Student: The target is a YjbF family lipoprotein, with this sequence: MRYLFMVVLCFLVAACSQSQKGIGETFKLALFGTPDVELTPEQVHDVPYASIYVRVNDGSQIFMVLAYAENGDLKWVSRDKAMLVTRSGRLVKTLGLPDNLLEVTNLASDPLAHAQRITDGTEWTRTQSWTEDKQLRSATLTSRFSLAGTETITVLNAPHAYRVLNEDVTVTELNIHYQNRFWIEPGTGAVRKAQQFVGPGTLPIETITLNPYKP

The starting design is a 68-residue minibinder: DDDDDEEEAFEELQQFSDEEWELFFDFLDETGLFEIFFEILGGKTTNPYSLADMLRDFKEWKEKKLSQ

Folding the sequences together gives this model.
């Protein structure tokens, strides 16, 4: 009954039943079958929640789903037991990565909250703490933004023209300089693609929005 | 009611510490409940197994895990 009958019943039910399993089946294909997740536009449209692709370092692309939003923080979770927290597209905390971002201060003044107002030479200073080789690190980081033109990116077979921002980060005490990059949707100011780091000089993170969060 | 229980469960989820999230991920992985959890997050609720049910089972699993 269970094995053979269930297989036959599933075919019949899938053909005539409501779509309650479509979302779960899409995730099963995305999560179980491949180390490098690639979803079709139809598969993403069948998923009613906000979603992103994430690449950690040069590893596999993983699919993440918004678990909840609170006070401007978006908490993204993956089948790989990872969590990313973003605010206005800035990575502000991680869990379950080899190195983790623990805290970012001064987020109330983060220029990304009003990305459309960013001009060349916009500056922002904060303190960050992160783990690196299981050791706690902390530093003061100073960012300087610059405009980097427009770039068209294909996401789910549709072209998107984004305004590109560079964020040059200086950590004077460590003699570290690196660059974050943000792709901004012109009409909303929302970050739709980002290249950032868990900490200065460690663990690059790339995110690409699939289904945006709509508050 | 049942709606109140589910609303309280989402509020509880929002209050998870980092350690609770790590344990919850282990629970979902060990029990095979990630797919159901994502369905709950997506608002597709034809499955009678709710987030409130899941968090109750998580708490029971956590108690058993800590007693080992």
């Amino acid at each position: 009954m269970r094995y053979l009958f269930m297989v036959v019943l599933c075919f019949l039910v899938a053909a005539c039943s409501q779509s309650q399993k479509g979302i779960g089946e899409t995730f099963k294909l995305a999560l179980f079958g491949t180390p490098d997740v690639e979803l079709t536009p139809e598969q993403v449209h069948d998923v009613p929640y906000a979603s992103i692709y994430v690449r950690v370092n040069d590893g596999s692309q993983i699919f993440m789903v918004l678990a909840y939003a609170e006070n401007g923080d978006l908490k993204w979770v993956s089948r790989d037991k990872a969590m990313l927290v973003t605010r206005s597209g800035r990575l502000v905390k991680t869990l379950g990565l080899p190195d983790n971002l623990l805290e970012v201060t001064n987020l109330a003044s983060d220029p990304l909250a009003h990305a459309q107002r960013i001009t060349d030479g916009t500056e922002w200073t904060r303190t960050q703490s992160w783990t690196e080789d299981k050791q706690l690190r902390s530093a003061t980081l100073t960012s300087r933004f610059s405009l980097a033109g427009t770039e068209t990116i294909t996401v789910l077979n549709a072209p998107h023209a984004y305004r590109v921002l560079n964020e040059d980060v200086t950590v004077t005490e460590l003699n570290i300089h690196y660059q974050n990059r943000f792709w901004i949707e012109p009409g909303t100011g929302a970050v739709r693609k980002a290249q950032q780091f868990v900490g200065p000089g460690t663990l690059p993170i790339e995110t690409i929005t699939l289904n945006p969060y709509k508050p | 009611d049942d709606d109140d229980d589910e609303e309280e469960a989402f509020e509880e989820l929002q209050q998870f510490s980092d350690e609770e999230w790590e344990l919850f991920f282990d629970f979902l992985d060990e029990t095979g409940l990630f797919e159901i959890f994502f369905e709950i997050l997506g608002g597709k609720t034809t499955n009678p197994y709710s987030l409130a049910d899941m968090l109750r089972d998580f708490k029971e699993w956590k108690e058993k895990k800590l007693s080992q």

Where do they meet?

Tutor: Mostly on the target's strands, where Val65, Ala67, Tyr68, Val77, Met83 and Leu95 offer a largely hydrophobic surface alongside basic Lys75, Arg79, Lys81 and Lys93. Every structure and binding outcome here is predicted, and nothing is measured.

Student: What does the binder variant p.Glu22Arg with p.Phe34His do?

Tutor: Glu22, in helix 2, rests against target Leu95, and Phe34, in helix 3, against target Arg79 and Lys81. The variant is far inferior to the start by the score. It has no reliable placement. Added positive charge near a basic surface or lost hydrophobic packing could each be responsible.

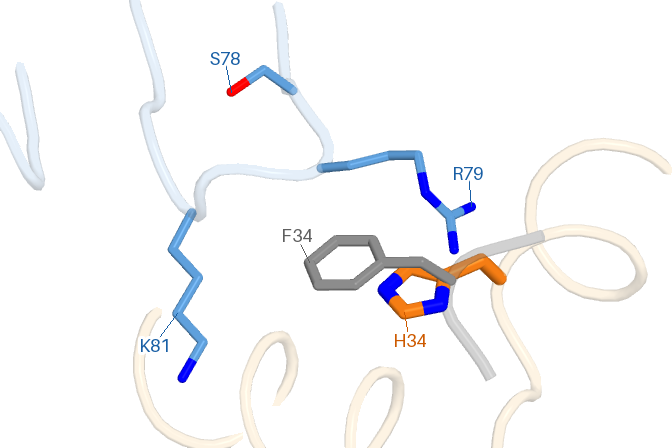
Binder p.Phe34His with target Ser78, Arg79 and Lys81; in close-ups, old side chains are gray, new ones orange and target residues blue. These views use one predicted model apiece and draw its polar contacts as dashes; the text counts only contacts that most of the models share.

Student: And p.Glu35Asp?

Tutor: Glu35, in helix 3, lies against target Lys28 and Phe32. This variant is superior by the score and becomes the current lead. The binder shifts, Asp35 forms a salt bridge with target Arg79, and binder Leu41 reaches target Val65. The shorter acid may allow a better seating.

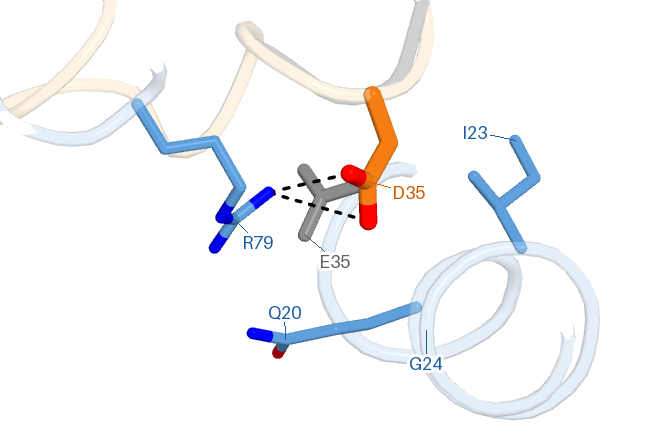
Binder p.Glu35Asp with target Gln20, Ile23 and Arg79, the old binder overlaid on the new pose.

Student: Keeping Asp35, what about p.Tyr49Val?

Tutor: The binder's Tyr49 is a loop residue with no persistent target contact. The variant is less likely to bind, by the model. Valine makes no steady contact either, but the pose moves and binder Trp21 loses target Val77. Perhaps the tyrosine supports the binder's own shape.

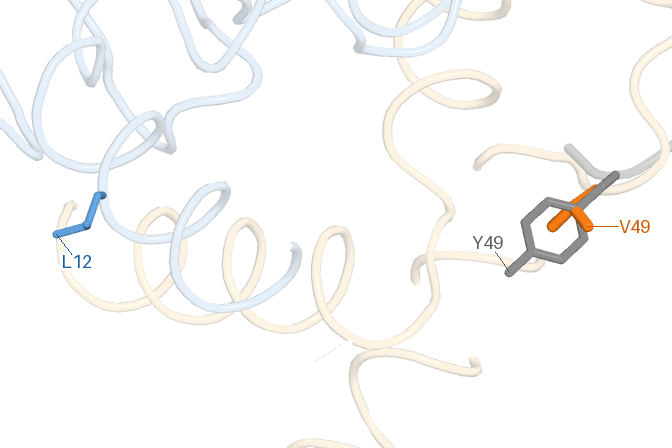
Binder p.Tyr49Val with target Leu12.

Student: Suppose p.Phe34Leu comes with p.Asp35Ser?

Tutor: Phe34 leans on target Arg79 and Lys81, while Asp35 pairs with that arginine. By the score, this is far inferior to the current lead. No dependable complex emerges. An aromatic ring and a charge disappear together, so their costs cannot be separated.

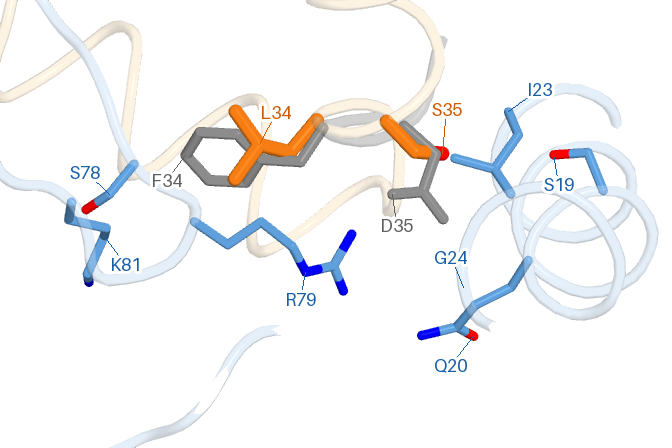
Binder p.Phe34Leu and p.Asp35Ser overlaid on the earlier pose, with target Ile23, Arg79 and Lys81.

Student: How about p.Asp29Asn with p.Tyr49Val?

Tutor: Asp29, in helix 2, makes a salt bridge with target Lys81; binder Tyr49 has no steady partner on the target. The model rates this variant far less likely to bind. Its placement is uncertain. Since p.Tyr49Val alone costs less, neutralizing Asp29 probably adds to the damage.

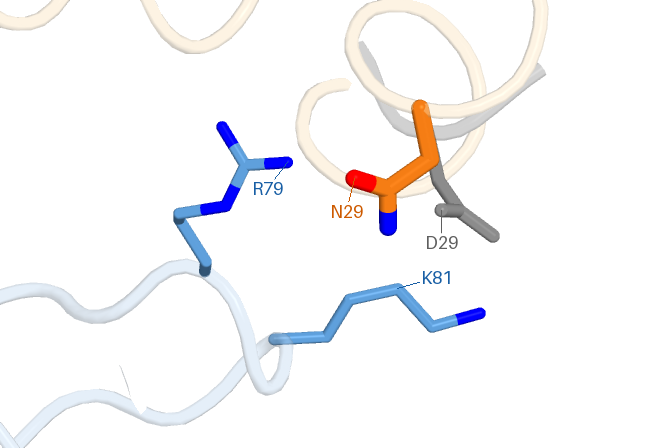
Binder p.Asp29Asn overlaid on the earlier pose, with target Arg79 and Lys81.

Student: What happens with p.Leu13Phe?

Tutor: Leu13, in helix 1, just grazes target Tyr68. The variant is far inferior by the score. The prediction settles on no convincing pose. A rigid ring may fit poorly here, though leucine's faint contact hardly explains so large a loss.

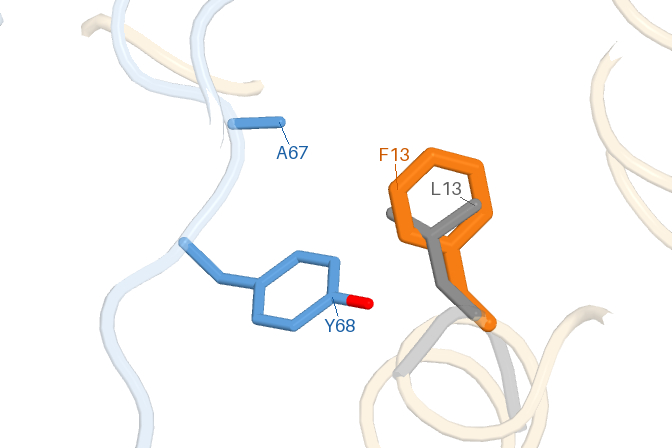
Binder p.Leu13Phe overlaid on the earlier pose, with target Ala67 and Tyr68.

Student: And p.Asp29Glu together with p.Gly42Met?

Tutor: Asp29 pairs with target Lys81, and Gly42, in helix 3, only brushes target Pro48 and Tyr49. This variant is more likely to bind, by the model, and becomes the current lead. Met42 nestles against target Val47 and Phe63, while Glu29 trades its salt bridge for packing against target Ile23.

The pose shifts too. Binder Phe10 meets target Tyr49, and binder Gln14 swaps its hydrogen bond with target Tyr68 for bonds to the backbone of Ala67 and Ala69. Binder Asp18 leaves target Lys93 and Leu95. Methionine plausibly covers a hydrophobic patch that glycine cannot reach, but neither mutation can be credited alone.

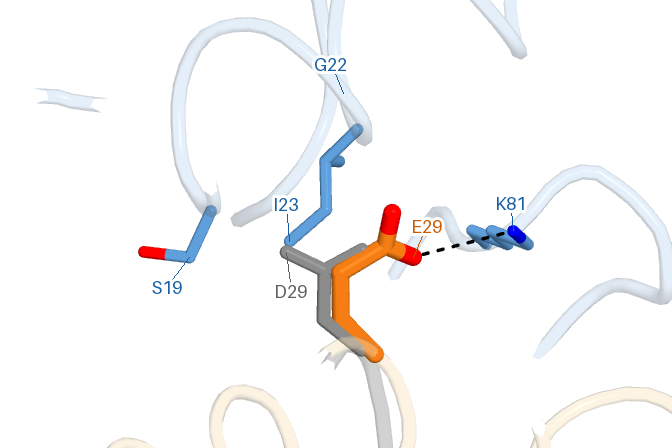
Binder p.Asp29Glu with target Gly22, Ile23 and Lys81, the old binder overlaid on the new pose.

Student: With Glu29, Asp35 and Met42 carried forward, what do p.Asp3Glu and p.Leu13Tyr do?

Tutor: Both are in helix 1, where Asp3 has no lasting target contact and Leu13 skims target Ala67 and Tyr68. The pair is far inferior by the score. Glu3 stays unengaged, and Tyr13 hydrogen-bonds to the backbone of target Ala67, but binder Phe37 loses target Val77. The new bond may come at the expense of packing elsewhere.

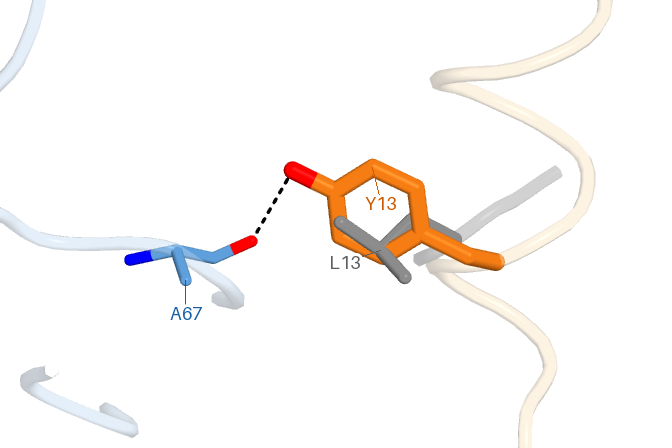
Binder p.Leu13Tyr with target Ala67.

Student: What about p.Leu13Tyr alone?

Tutor: It replaces the same light touch on target Ala67 and Tyr68, and by the score it is inferior to the current lead. Tyr13 lies against Ala67 and bonds to its backbone, and binder Phe37 again loses target Val77. Both rings tried at position 13 thus seem awkward. The milder loss suggests that p.Asp3Glu carries its own cost, which the contacts don't explain.

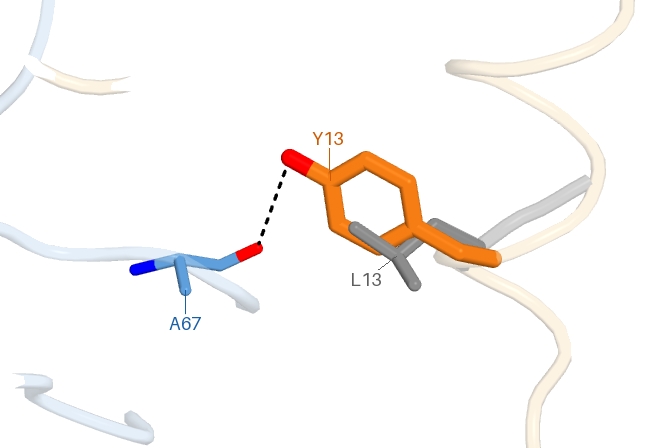
Binder p.Leu13Tyr with target Ala67, the old binder overlaid on the new pose.

Student: And p.Leu13Tyr with p.Gln14Arg?

Tutor: Next to the lightly engaged Leu13, Gln14 hydrogen-bonds to the backbone of target Ala67 and Ala69. The variant is less likely to bind, by the model. Tyr13 bonds to target Ala67 and rests on Tyr68, which Arg14 only grazes. Binder Phe16 gains a backbone hydrogen bond with Tyr68, but binder Asp18 approaches the like-charged target Glu70. Binder Glu22 and Phe25 lose target Leu95, and Phe25 also loses Val77. Those losses probably outweigh the new bonds.

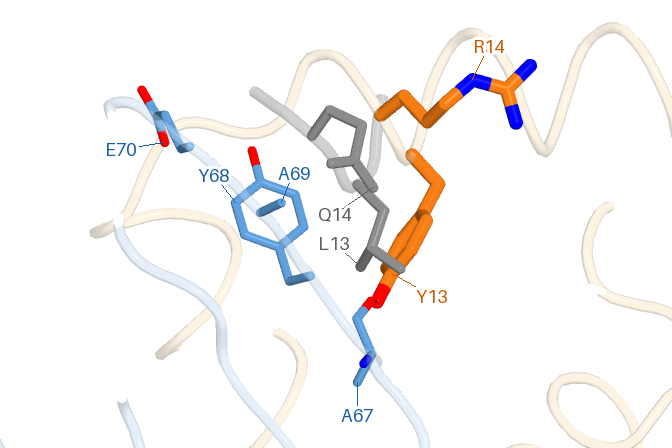
Binder p.Gln14Arg and p.Leu13Tyr with target Ala67, Tyr68, Ala69 and Glu70.

Student: How does p.Gln14Arg fare by itself?

Tutor: Only the glutamine holding target Ala67 and Ala69 changes. The variant is far inferior by the score. Arg14 merely brushes target Tyr49, Tyr68 and Glu70, although binder Glu29 gains contact with target Lys81. Glutamine's amide can both donate and accept hydrogen bonds, which likely suits a strand's backbone better than arginine's longer, donor-only side chain. Tyr13 apparently softens this loss when present, perhaps through its own bond to Ala67.

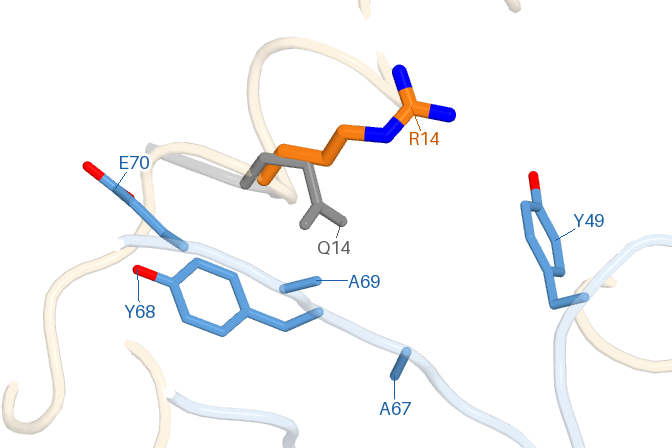
Binder p.Gln14Arg with target Tyr49 and Ala67 through Glu70.

Student: What if p.Asp5Leu accompanies p.Gln14Arg?

Tutor: Asp5, in helix 1, has no regular target partner, while Gln14 makes those backbone bonds. By the model, this variant is far less likely to bind. Leu5 finds no steady contact, Arg14 lies on target Tyr68, and binder Asp35 regains a salt bridge to target Arg79 that the current lead lacks. Neither contact appears to replace glutamine's bonds.

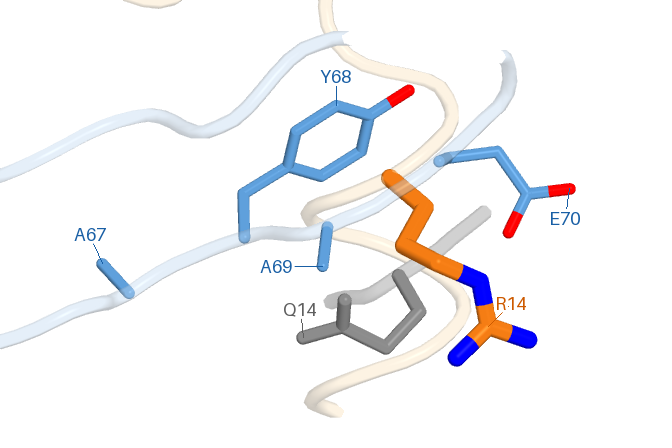
Binder p.Gln14Arg beside target Ala67, Tyr68, Ala69 and Glu70.

Student: What does p.Glu39Tyr do?

Tutor: Glu39, in helix 3, forms a salt bridge with target Arg79. The variant is inferior by the score. Tyr39 hydrogen-bonds to that arginine, and binder Asp35 takes over the salt bridge. A neutral hydroxyl seems a poorer partner than a carboxylate at this position.

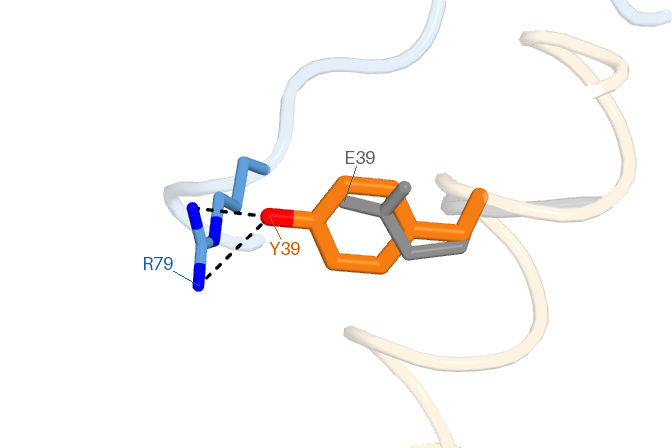
Binder p.Glu39Tyr with target Arg79.

Student: And p.Gln14Arg with p.Leu51Phe?

Tutor: Gln14 bonds to target Ala67 and Ala69; Leu51, in helix 4, makes no sustained target contact. The score marks this variant as far inferior. Phe51 remains unengaged and Arg14 skims target Tyr68 and Glu70. Binder Glu29 gains target Lys81, but binder Phe10 and Trp21 lose target Tyr49 and Ala67, respectively. The arginine alone could account for such a drop.

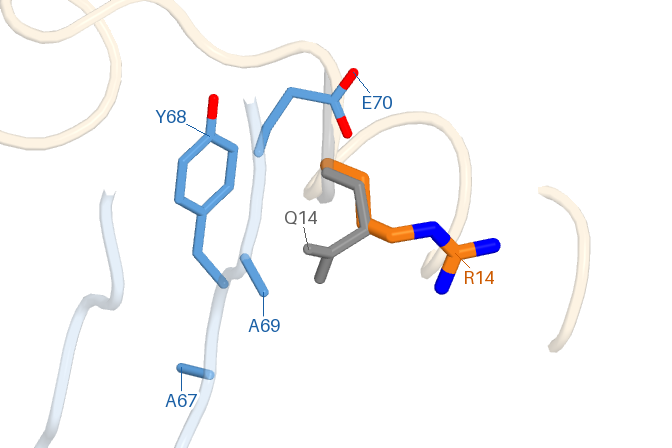
Binder p.Gln14Arg with the target stretch from Ala67 to Glu70.

Student: How about p.Gln14Arg with p.Glu20Asp?

Tutor: Glu20, in helix 2, has no stable contact with the target, whereas Gln14 holds its backbone. This pair is far less likely to bind, by the model. Asp20 adds no contact, and Arg14 leans on target Tyr68. Binder Asp18, Glu29 and Asp35 pick up target Lys93, Lys81 and Arg79, respectively, while binder Phe25 loses target Leu95 and binder Leu41 loses target Tyr49. Extra contacts with basic residues apparently cannot offset the lost bonds and packing.

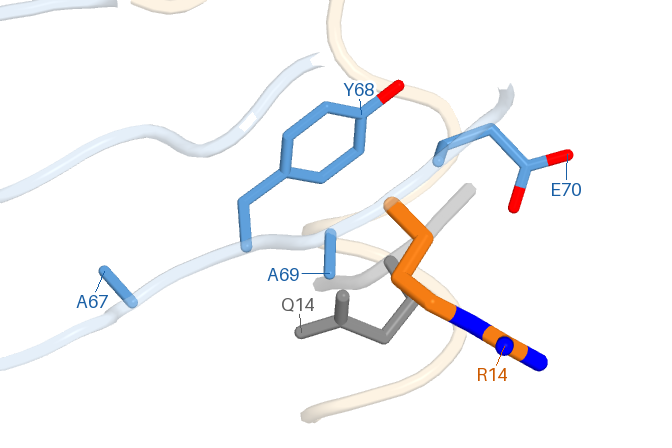
Binder p.Gln14Arg alongside target Ala67, Tyr68, Ala69 and Glu70.

Student: What about p.Glu39Lys with p.Leu41Phe?

Tutor: In helix 3, Glu39 pairs with target Arg79, and Leu41 sits among target Tyr49, Val65, Ala67 and Val77. The variant is far inferior by the score. It cannot be placed with confidence. Lysine may repel Arg79, phenylalanine may crowd a snug site, or both.

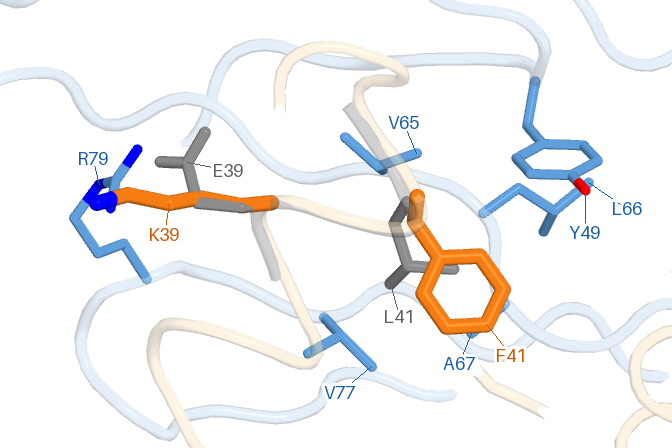
Binder p.Leu41Phe and p.Glu39Lys overlaid on the earlier pose, with target Tyr49, Val65, Ala67, Val77 and Arg79.

Student: And p.Met42Glu?

Tutor: Met42 covers target Val47 and Phe63. By the model, the variant is far less likely to bind than the current lead. No trustworthy pose remains, probably because burying a charge against hydrophobic side chains is costly.

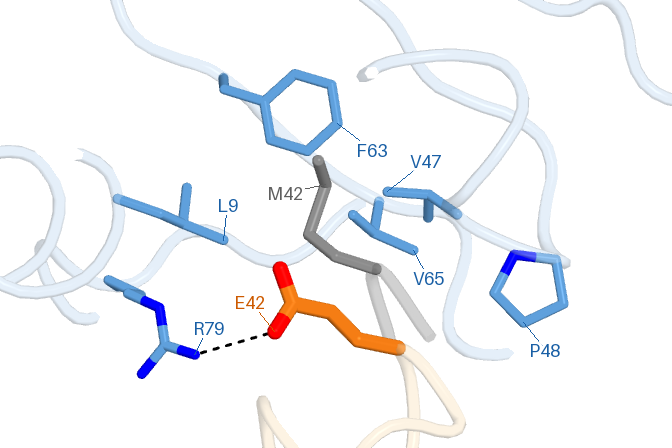
Binder p.Met42Glu with target Val47, Pro48, Phe63 and Val65.

Student: Which design is best overall?

Tutor: The one carrying p.Asp29Glu, p.Glu35Asp and p.Gly42Met. It is far superior to the start by the score, and its interface is confidently predicted. Its sequence is: DDDDDEEEAFEELQQFSDEEWELFFDFLEETGLFDIFFEILMGKTTNPYSLADMLRDFKEWKEKKLSQ

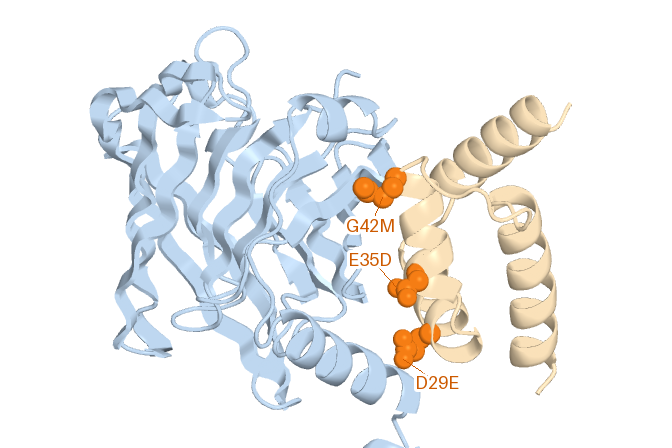
The final complex, with the target pale blue, the binder pale orange and side chains that differ from the start as orange spheres.

Student: So what does this target want from a binder?

Tutor: The predictions favor a broad hydrophobic face. Binder Trp21, Phe25, Phe34, Phe37, Phe38 and Leu41 together cover target Val65, Ala67, Val77, Met83 and Leu95. Binder Phe10 extends that face to target Tyr49, and a flexible, nonpolar Met42 extends it to Val47 and Phe63. Several of these positions are never varied, so their importance is inferred from contacts.

Around that face, the predictions favor glutamine at binder position 14 for the target's backbone, and acids for its basic residues: binder Asp18 for Lys75, Glu22 for Lys93 and Glu39 for Arg79. Aspartate is preferred to glutamate at 35 in the starting design, although its salt bridge does not persist in the final one, and Glu29 is supported only together with Met42.

They disfavor aromatic rings at binder position 13, arginine at 14, tyrosine at 39, glutamate at 42 and valine at 49, even though that loop position has no steady target contact. Replacing Phe34, enlarging Leu41, neutralizing position 29 or putting a positive charge at 22 or 39 also looks risky, though that evidence comes only from paired mutations.